User: The target is ribonuclease VapC9 from Euryarchaeota.

Target sequence: METDRNGDTDRVTILIDTNAFLMASQFKIDLLDELKWMLGSVRIVVPEIVIKELEGLAKGRGNHAASARLGLQFARRCEIIKSSGDSAPDDQILLSAKDLNCGVVTNDRRLRGQVLSAGLPVVCLAGKQKLELIRR

Starting minibinder: QRLSSSDVRRISARRGPNYLAVRIEMANGIVIMYFPAGDANPDDIADEIVEDEGFDDEVRERILRALRRQ

Predicted complex (target, then binder):
């Protein structure tokens, strides 16, 4: 059943990178719930490379590893998509975003620039306890 | 230069467990700002948002109205 929306799409797809999961854990926010409030009906996807990175980080000690373990719990509840094994992680994320024509949740400034240059939106978690959707 | 009320499509707020959040939808983006729930003075919150985002007084009043609904 269609809903009355103030946008031109029925459902937004958003891809979450590794550092976004880590930062969301540190901010003590439910990133998935906040993305739904921000974007409405949303398909949230996580590339396999992000899962692998979180698994690696989760094996360590300290607060960084604890953040990774929590982030991994959230990531495993999302739709996991295949990613190329030949490219660097940021390149795989960018290629996946282009292939799906979707936005990316990231705090990496270089990846943000690449995604925006491709005409795709970015969601960032800012240091003022702020979540921002940026286009073009 | 300030962002005017015509640049802001929608303002909403909601209360979380330990925070108050204000969602501002503009033509070119969306921002959600989070504030500690314990000292949630609407005038101070509106002032901080306006200063941070560069909004005008009309937007400030729209923020206050959204906060009063909480």
């Amino acid at each position: 059943m269609e809903t009355d929306r103030n946008g031109d799409t029925d459902r937004v797809t958003i891809l979450i990178d590794t550092n976004a999961f880590l930062m969301a854990s540190q901010f003590k926010i439910d990133l998935l719930d906040e993305l739904k409030w921000m974007l409405g009906s949303v398909r949230i996807v996580v590339p396999e490379i992000v899962i692998k990175e979180l698994e690696g980080l989760a094996k360590g000690r300290g607060n960084h590893a604890a953040s990774a373990r929590l982030g991994l719990q959230f990531a495993r509840r999302c739709e996991i998509i295949k990613s190329s094994g030949d490219s660097a992680p940021d390149d795989q994320i960018l290629l996946s975003a282009k292939d799906l024509n979707c936005g990316v949740v990231t705090n990496d400034r270089r990846l943000r620039g690449q995604v925006l240059s491709a005409g795709l939106p970015v969601v960032c978690l800012a240091g003022k306890q702020k979540l921002e959707l940026i286009r073009r | 230069q300030r962002l005017s009320s015509s640049d802001v499509r929608r303002i909403s707020a909601r209360r979380g467990p330990n925070y108050l959040a204000v969602r501002i939808e503009m033509a070119n983006g969306i921002v959600i700002m989070y504030f500690p729930a314990g000292d949630a003075n609407p005038d101070d919150i509106a002032d901080e948002i306006v200063e941070d985002e560069g909004f005008d007084d009309e937007v400030r009043e729209r923020i206050l109205r959204a906060l009063r609904r909480q």

Advisor: Every structure and outcome here is predicted, and none rests on a binding measurement.

User: Does R14Y/E53Q in the binder weaken its interaction with the target?

Advisor: No, the predicted interaction is essentially unaffected, so the starting design remains the incumbent. Binder R14, on the first strand, forms salt bridges with target D33 and E34 and lies against W37. Tyrosine keeps the W37 contact and hydrogen-bonds to E34, which may compensate for the missing charge. On the binder's first helix, E53Q removes both a salt bridge to target K130 and a likely repulsion from E132.

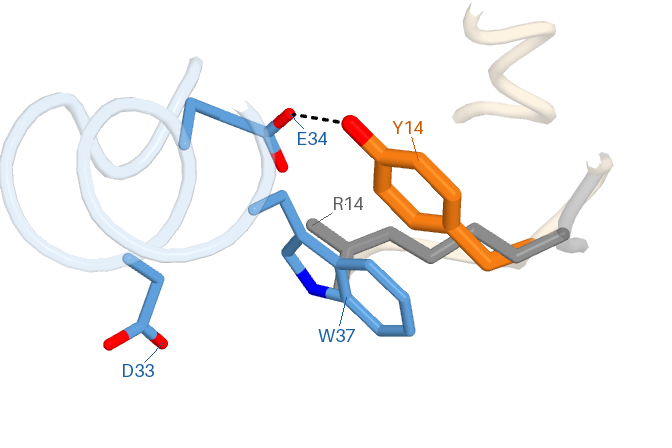
R14Y beside target D33, E34 and W37, with the old side chain gray, the new one orange and target residues blue. Here and below, any dashes link polar atoms that lie close in one sampled model; some don't hold up in repeat predictions, and the text doesn't count them.

User: Is S12R/M33R likely to make the binder stickier toward the target?

Advisor: Yes, it is predicted to be stickier, and this design becomes the incumbent. On the binder's third strand, R33 rests against target K130 as methionine does and adds a hydrogen bond to the Q129 backbone. Binder position 12 only grazes target W37 either way, and binder D52 loses its salt bridge to target K130. The new hydrogen bond is a plausible contributor, though neither substitution is tested alone.

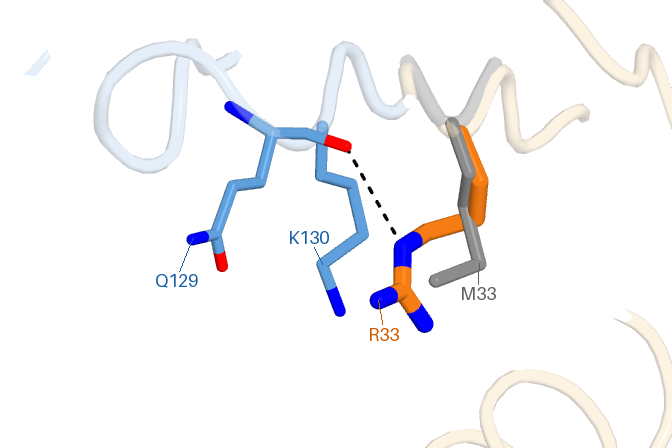
M33R beside target Q129 and K130.

User: Does the A21E/R33K design bind less or more avidly than the incumbent?

Advisor: Far less avidly, by prediction, with no reliable placement on the target. In the incumbent, A21 on the second strand sits against target W37. Glutamate could crowd that ring and bring negative charge near target E34, while lysine may not reproduce the hydrogen bond from binder R33.

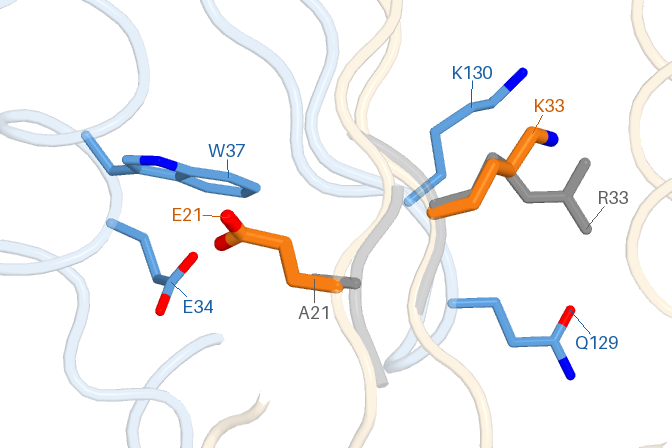
A21E/R33K laid onto the earlier design's pose, with target E34, W37, Q129 and K130.

User: Up, down, or flat: binding after R14E/R23K?

Advisor: Sharply down in the prediction, and the bound arrangement is uncertain. R14E puts an acid where the binder pairs with target D33 and E34, probably turning attraction into repulsion. R23K shortens a second-strand side chain that hydrogen-bonds to the backbone of target W37 and M38, but its share of the loss is unclear.

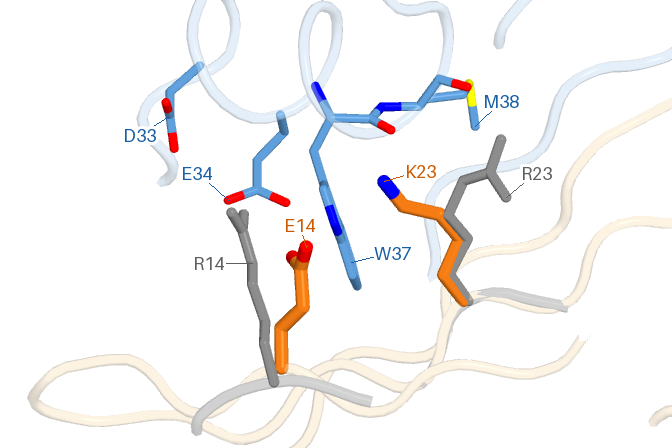
R14E/R23K laid onto the earlier design's pose, with target D33, E34, W37 and M38.

User: Does A27R/I32P weaken the interaction?

Advisor: Yes, it greatly weakens the predicted interaction, leaving no trustworthy complex. Binder I32 nestles against target W37, M38 and L131 and pairs backbone to backbone with L131. Proline lacks the amide hydrogen and isoleucine's reach, so it could spoil both pairing and packing. Binder A27, in a loop, only brushes target R135, though arginine there might add repulsion.

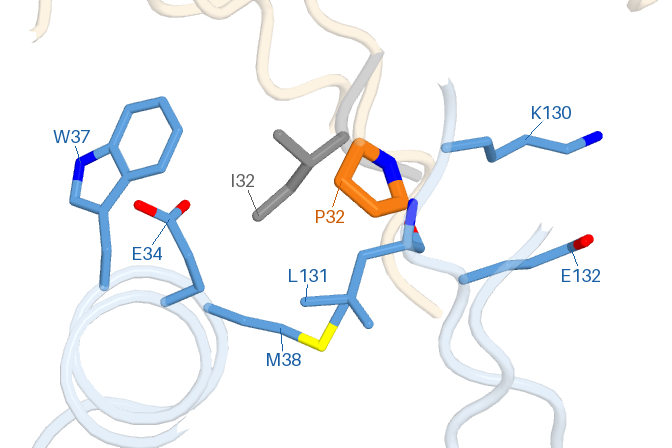
I32P laid onto the earlier design's pose, with target W37, M38, L131 and their neighbours.

User: Is R12I/R33E likely to make the binder stickier?

Advisor: No, it is predicted to be far less sticky, with no dependable docking. Binder R12 hardly meets target W37, whereas R33 donates a hydrogen bond to the target Q129 backbone. Glutamate cannot donate that bond, which may matter more than any attraction to target K130, although R12I could also contribute.

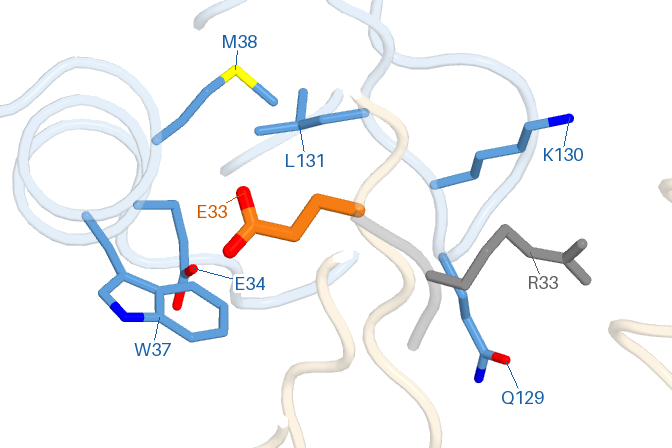
R33E with target E34, W37, M38, Q129, K130 and L131.

User: Does R33Y/Y34P bind less or more avidly than the incumbent?

Advisor: Much less avidly, the prediction says, and the binder's position is unresolved. In the incumbent, Y34 hydrogen-bonds to target E34, pairs with the Q129 backbone and lies along Q129, K130 and L131. Binder R33 also holds target Q129, so changing both neighbours may loosen this end of the strand. Neither can be blamed individually.

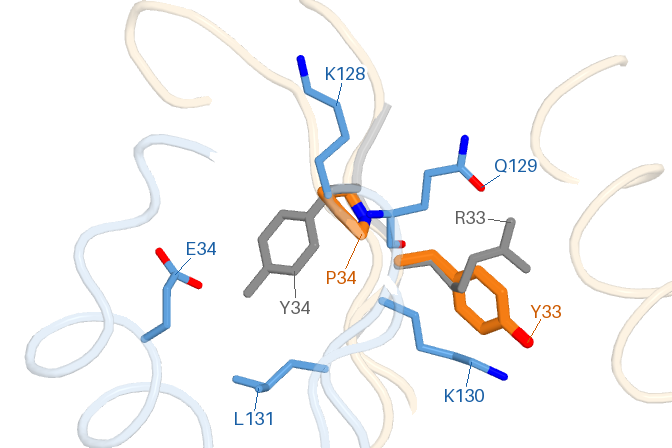
R33Y/Y34P laid onto the earlier design's pose, with target E34 and K128 through L131.

User: Up, down, or flat: binding after R14M/Y19F?

Advisor: Far down, as computed. Binder M14 still touches target W37 but cannot form the salt bridges to D33 and E34. On the second strand, binder Y19 loses the hydroxyl and its hydrogen bond to the target F27 backbone, with phenylalanine leaning on target I29 instead. Binder R33 also loses its bond to target Q129. Nonpolar contact seems a poor replacement for these polar links.

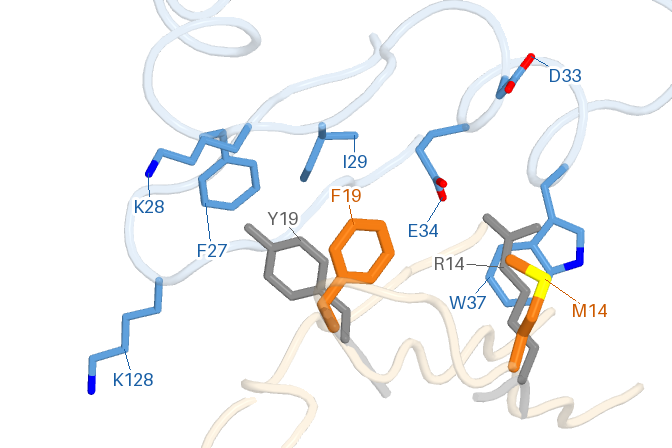
R14M/Y19F with target residues including F27, I29, D33, E34 and W37.

User: Does R33N/Y34F weaken the interaction?

Advisor: Yes, the modelled interaction weakens greatly, and no clear binding mode emerges. Asparagine may be too short to reach the target Q129 backbone as binder R33 does, and phenylalanine lacks the hydroxyl that binder Y34 offers target E34. The two effects cannot be separated here.

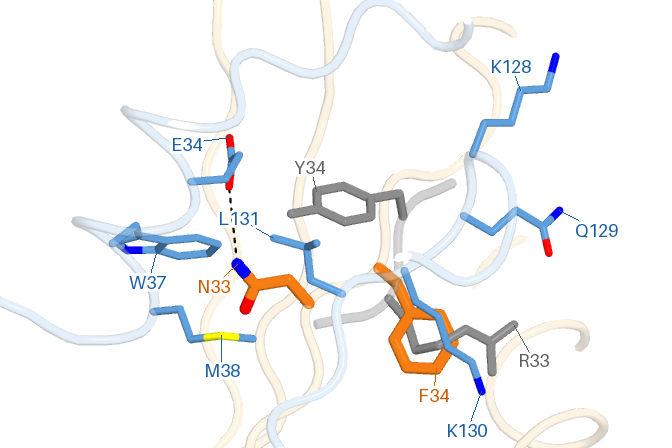
R33N/Y34F with target residues including E34, Q129, K130 and L131.

User: Is R23K/E53M likely to make the binder stickier?

Advisor: No, predicted binding is about unchanged, and the incumbent stays. Binder K23 keeps the packing and backbone hydrogen bond with target W37 but drops the bond to M38. Binder M53 gives up the salt bridge to target K130 and finds no lasting partner. Both losses appear tolerable, which points toward R14E as the main problem in R14E/R23K.

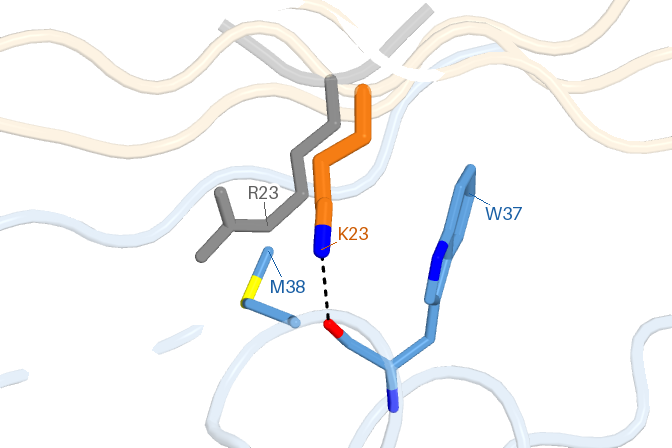
R23K beside target W37 and M38.

User: Does R14V/G29Q bind less or more avidly than the incumbent?

Advisor: Far less avidly, by prediction. Binder V14 retains contact with target W37 but loses the salt bridges to D33 and E34, and binder R23 loses its bond to the W37 backbone. On the third strand, binder Q29 gains packing and a hydrogen bond with target E132, while binder N28 pairs with the target R135 backbone. These gains apparently cannot offset the losses along the target helix.

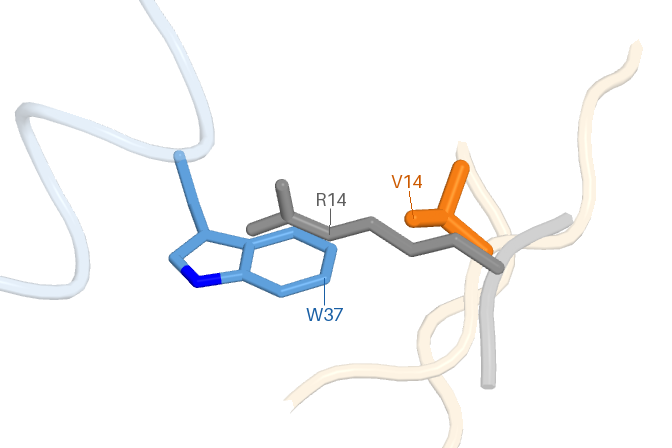
R14V beside target W37, with the old binder laid onto the new pose.

User: Up, down, or flat: binding after G29T/Y34P?

Advisor: Up, in the prediction, and both substitutions join S12R/M33R in the new incumbent. Where glycine makes only glancing contact, binder T29 hydrogen-bonds to the target L133 backbone. Binder P34 gives up tyrosine's hydrogen bonds and sits against target I29 and Q129. Binder Y19 gains packing with target I29 and a bond to the D30 backbone, while binder I32 trades side-chain contact with target L131 for E34.

Proline is therefore tolerated here, which suggests that the R33Y/Y34P result depends on losing R33 or lacking T29. Which substitution drives the present gain is unresolved.

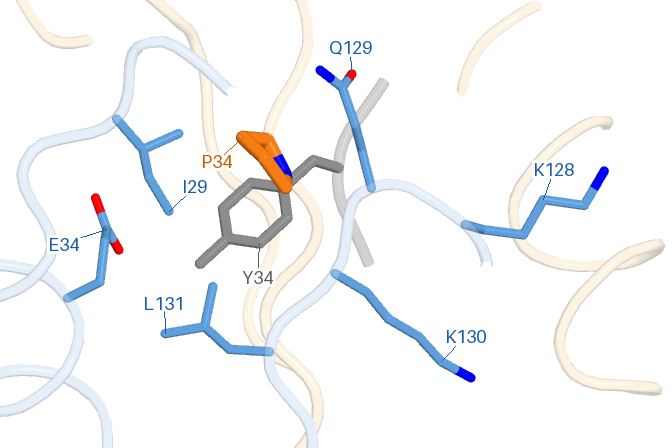
Y34P with target I29, E34 and K128 through L131.

User: Does L3I/G38K weaken the interaction?

Advisor: Yes, it weakens the predicted interaction. Both positions lie in binder loops with no persistent target contact before or after, and binder R14 even gains a hydrogen bond to the target D33 backbone. The contacts do not explain the decline.

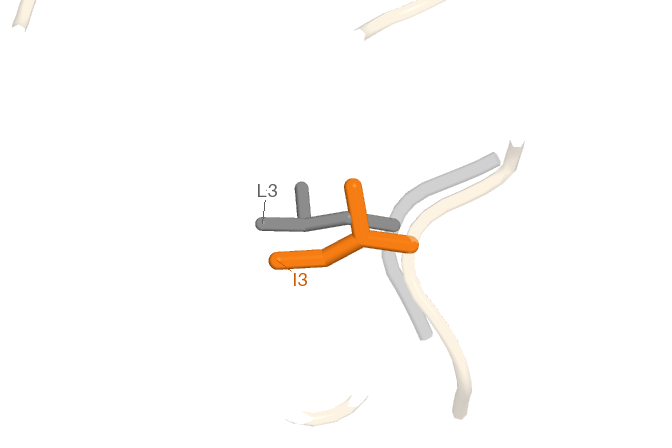
L3I, with no target residue close enough to be drawn.

User: Is N28D/V31I likely to make the binder stickier?

Advisor: No, it is expected to be much less sticky. Binder I31 touches target K130 and E132 just as valine does, and loop position 28 stays at the fringe near target R135. Elsewhere, binder Y19 loses target I29 and D30, binder R33 shifts its hydrogen bond from target Q129 to K128, and binder R14 gains one to the target D33 backbone. The harm may be indirect, through a change in how the binder sits.

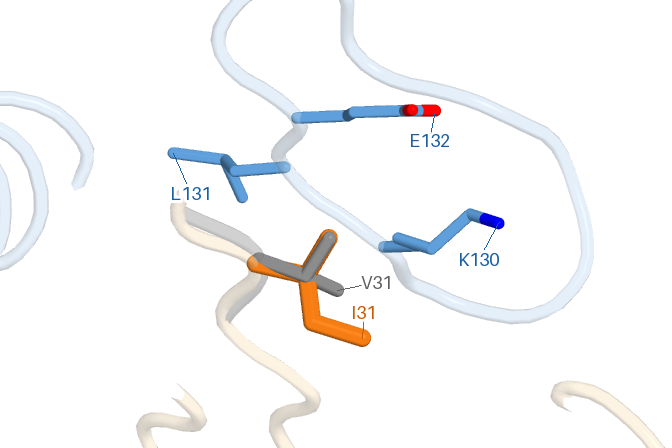
V31I beside target K130, L131 and E132.

User: Does Y19E/N28Y bind less or more avidly than the incumbent?

Advisor: Far less avidly, as modelled. Binder Y19 lies against target I29 and E34 and hydrogen-bonds to E34 and the D30 backbone. Glutamate replaces all this with a negative charge beside E34, a likely repulsion. Binder I32, R33 and P34 also lose contacts, while Y28, like asparagine, only skims target L133 and R135.

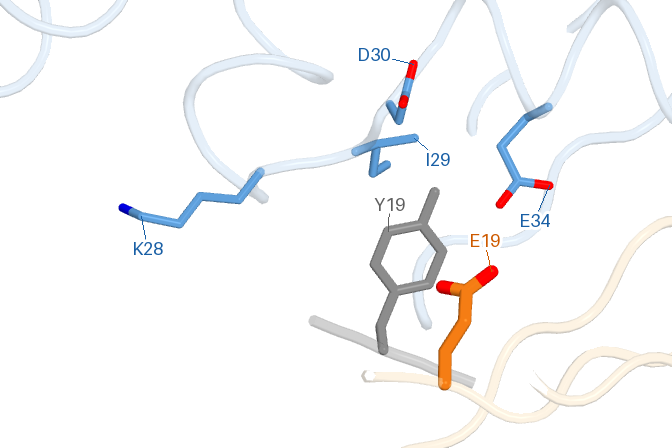
Y19E beside target K28, I29, D30 and E34.

User: Up, down, or flat: binding after N28D/N41D?

Advisor: Down, by prediction. Binder D28 grazes target R135 without forming a salt bridge, and loop position 41 has no stable target contact either way. Binder Y19 slips off target I29, but the contacts at the substituted positions offer no clear cause.

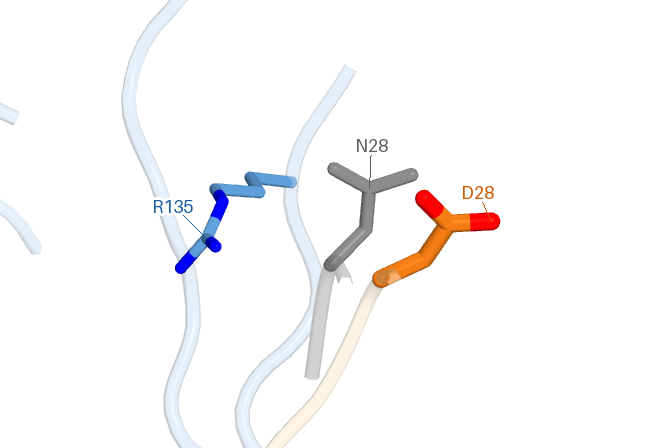
N28D beside target R135.

User: Does N28D/R69A weaken the interaction?

Advisor: Yes, the computed interaction is much weaker. Binder D28 remains marginal near target L133 and R135, and position 69, on the second helix, engages nothing steadily on the target. Binder Y19 loses target I29 and D30. Every design carrying N28D fares worse and disturbs Y19, which casts suspicion on it, although it never appears alone.

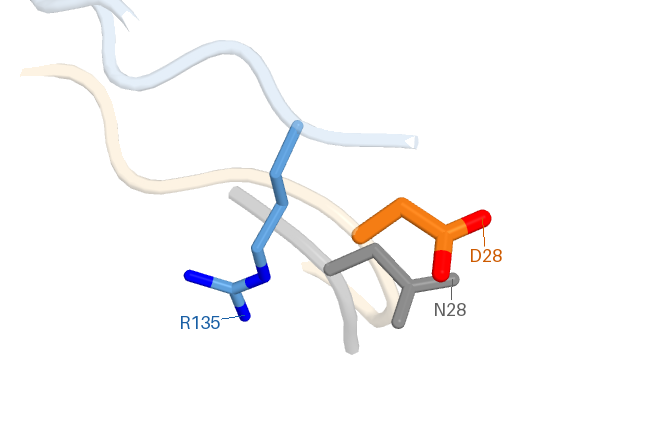
N28D with target R135.

User: Is R23A/R33Y likely to make the binder stickier?

Advisor: No, it is predicted to be far less sticky. Binder A23 still touches target W37, and binder Y33 still meets target K130, but the arginines' hydrogen bonds to the target backbone at W37, M38 and Q129 disappear. Binder Y19 also loses much of its hold. A regained salt bridge from binder D52 to target K130 apparently does not compensate.

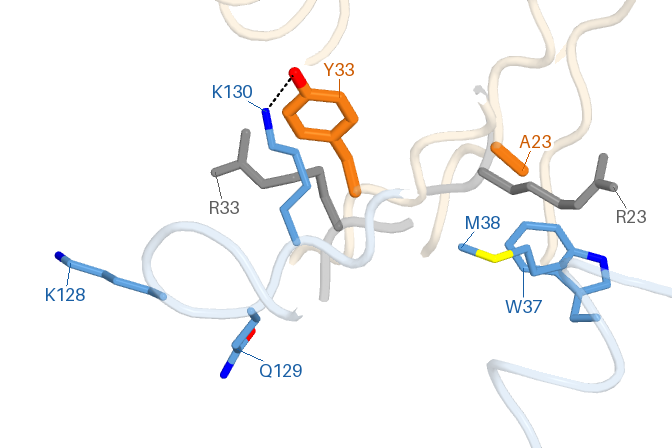
R23A/R33Y with target W37, M38, K128, Q129 and K130.

User: Which design is best overall?

Advisor: The incumbent carrying S12R/G29T/M33R/Y34P. It is predicted to bind far better than the start, and its interface is modelled with confidence.

Final sequence: QRLSSSDVRRIRARRGPNYLAVRIEMANTIVIRPFPAGDANPDDIADEIVEDEGFDDEVRERILRALRRQ

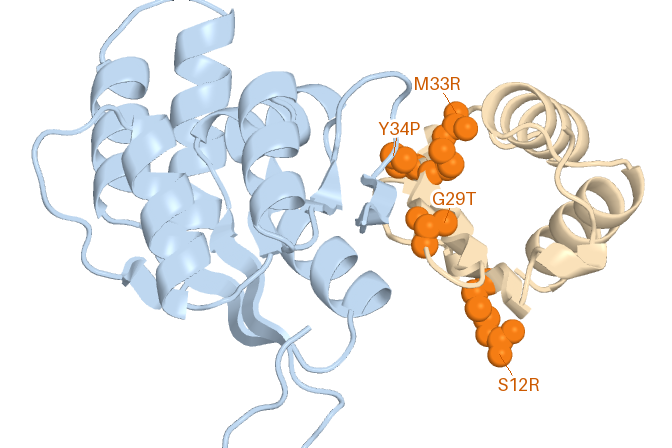
The whole final complex, with the target pale blue, the binder pale orange and side chains that differ from the start as orange spheres.

User: What does this target want from a binder?

Advisor: The predictions favor a binder strand that pairs with the target's, I30 with target L133 and I32 with target L131, while those isoleucines cover the nonpolar patch at target W37 and M38. Along that binder strand, the best design has a small hydrogen-bonding T29, V31 against target K130 and E132, and R33 reaching the target Q129 backbone. P34 fits in the company of T29 and R33.

Facing the target helix, the predictions favor a side chain at binder position 14 that both lies against W37 and bonds to E34, as arginine or tyrosine can. They also favor binder Y19 for its ring and hydroxyl, a small A21, and arginine or lysine at 23 to reach the helix backbone. The salt bridge from binder E53 appears dispensable.

They disfavor acids at binder positions 14, 19 and 21, purely nonpolar residues at 14, proline at 32, and designs that replace R33 or N28. Because the substitutions all come in pairs, each of these single-position preferences is an inference.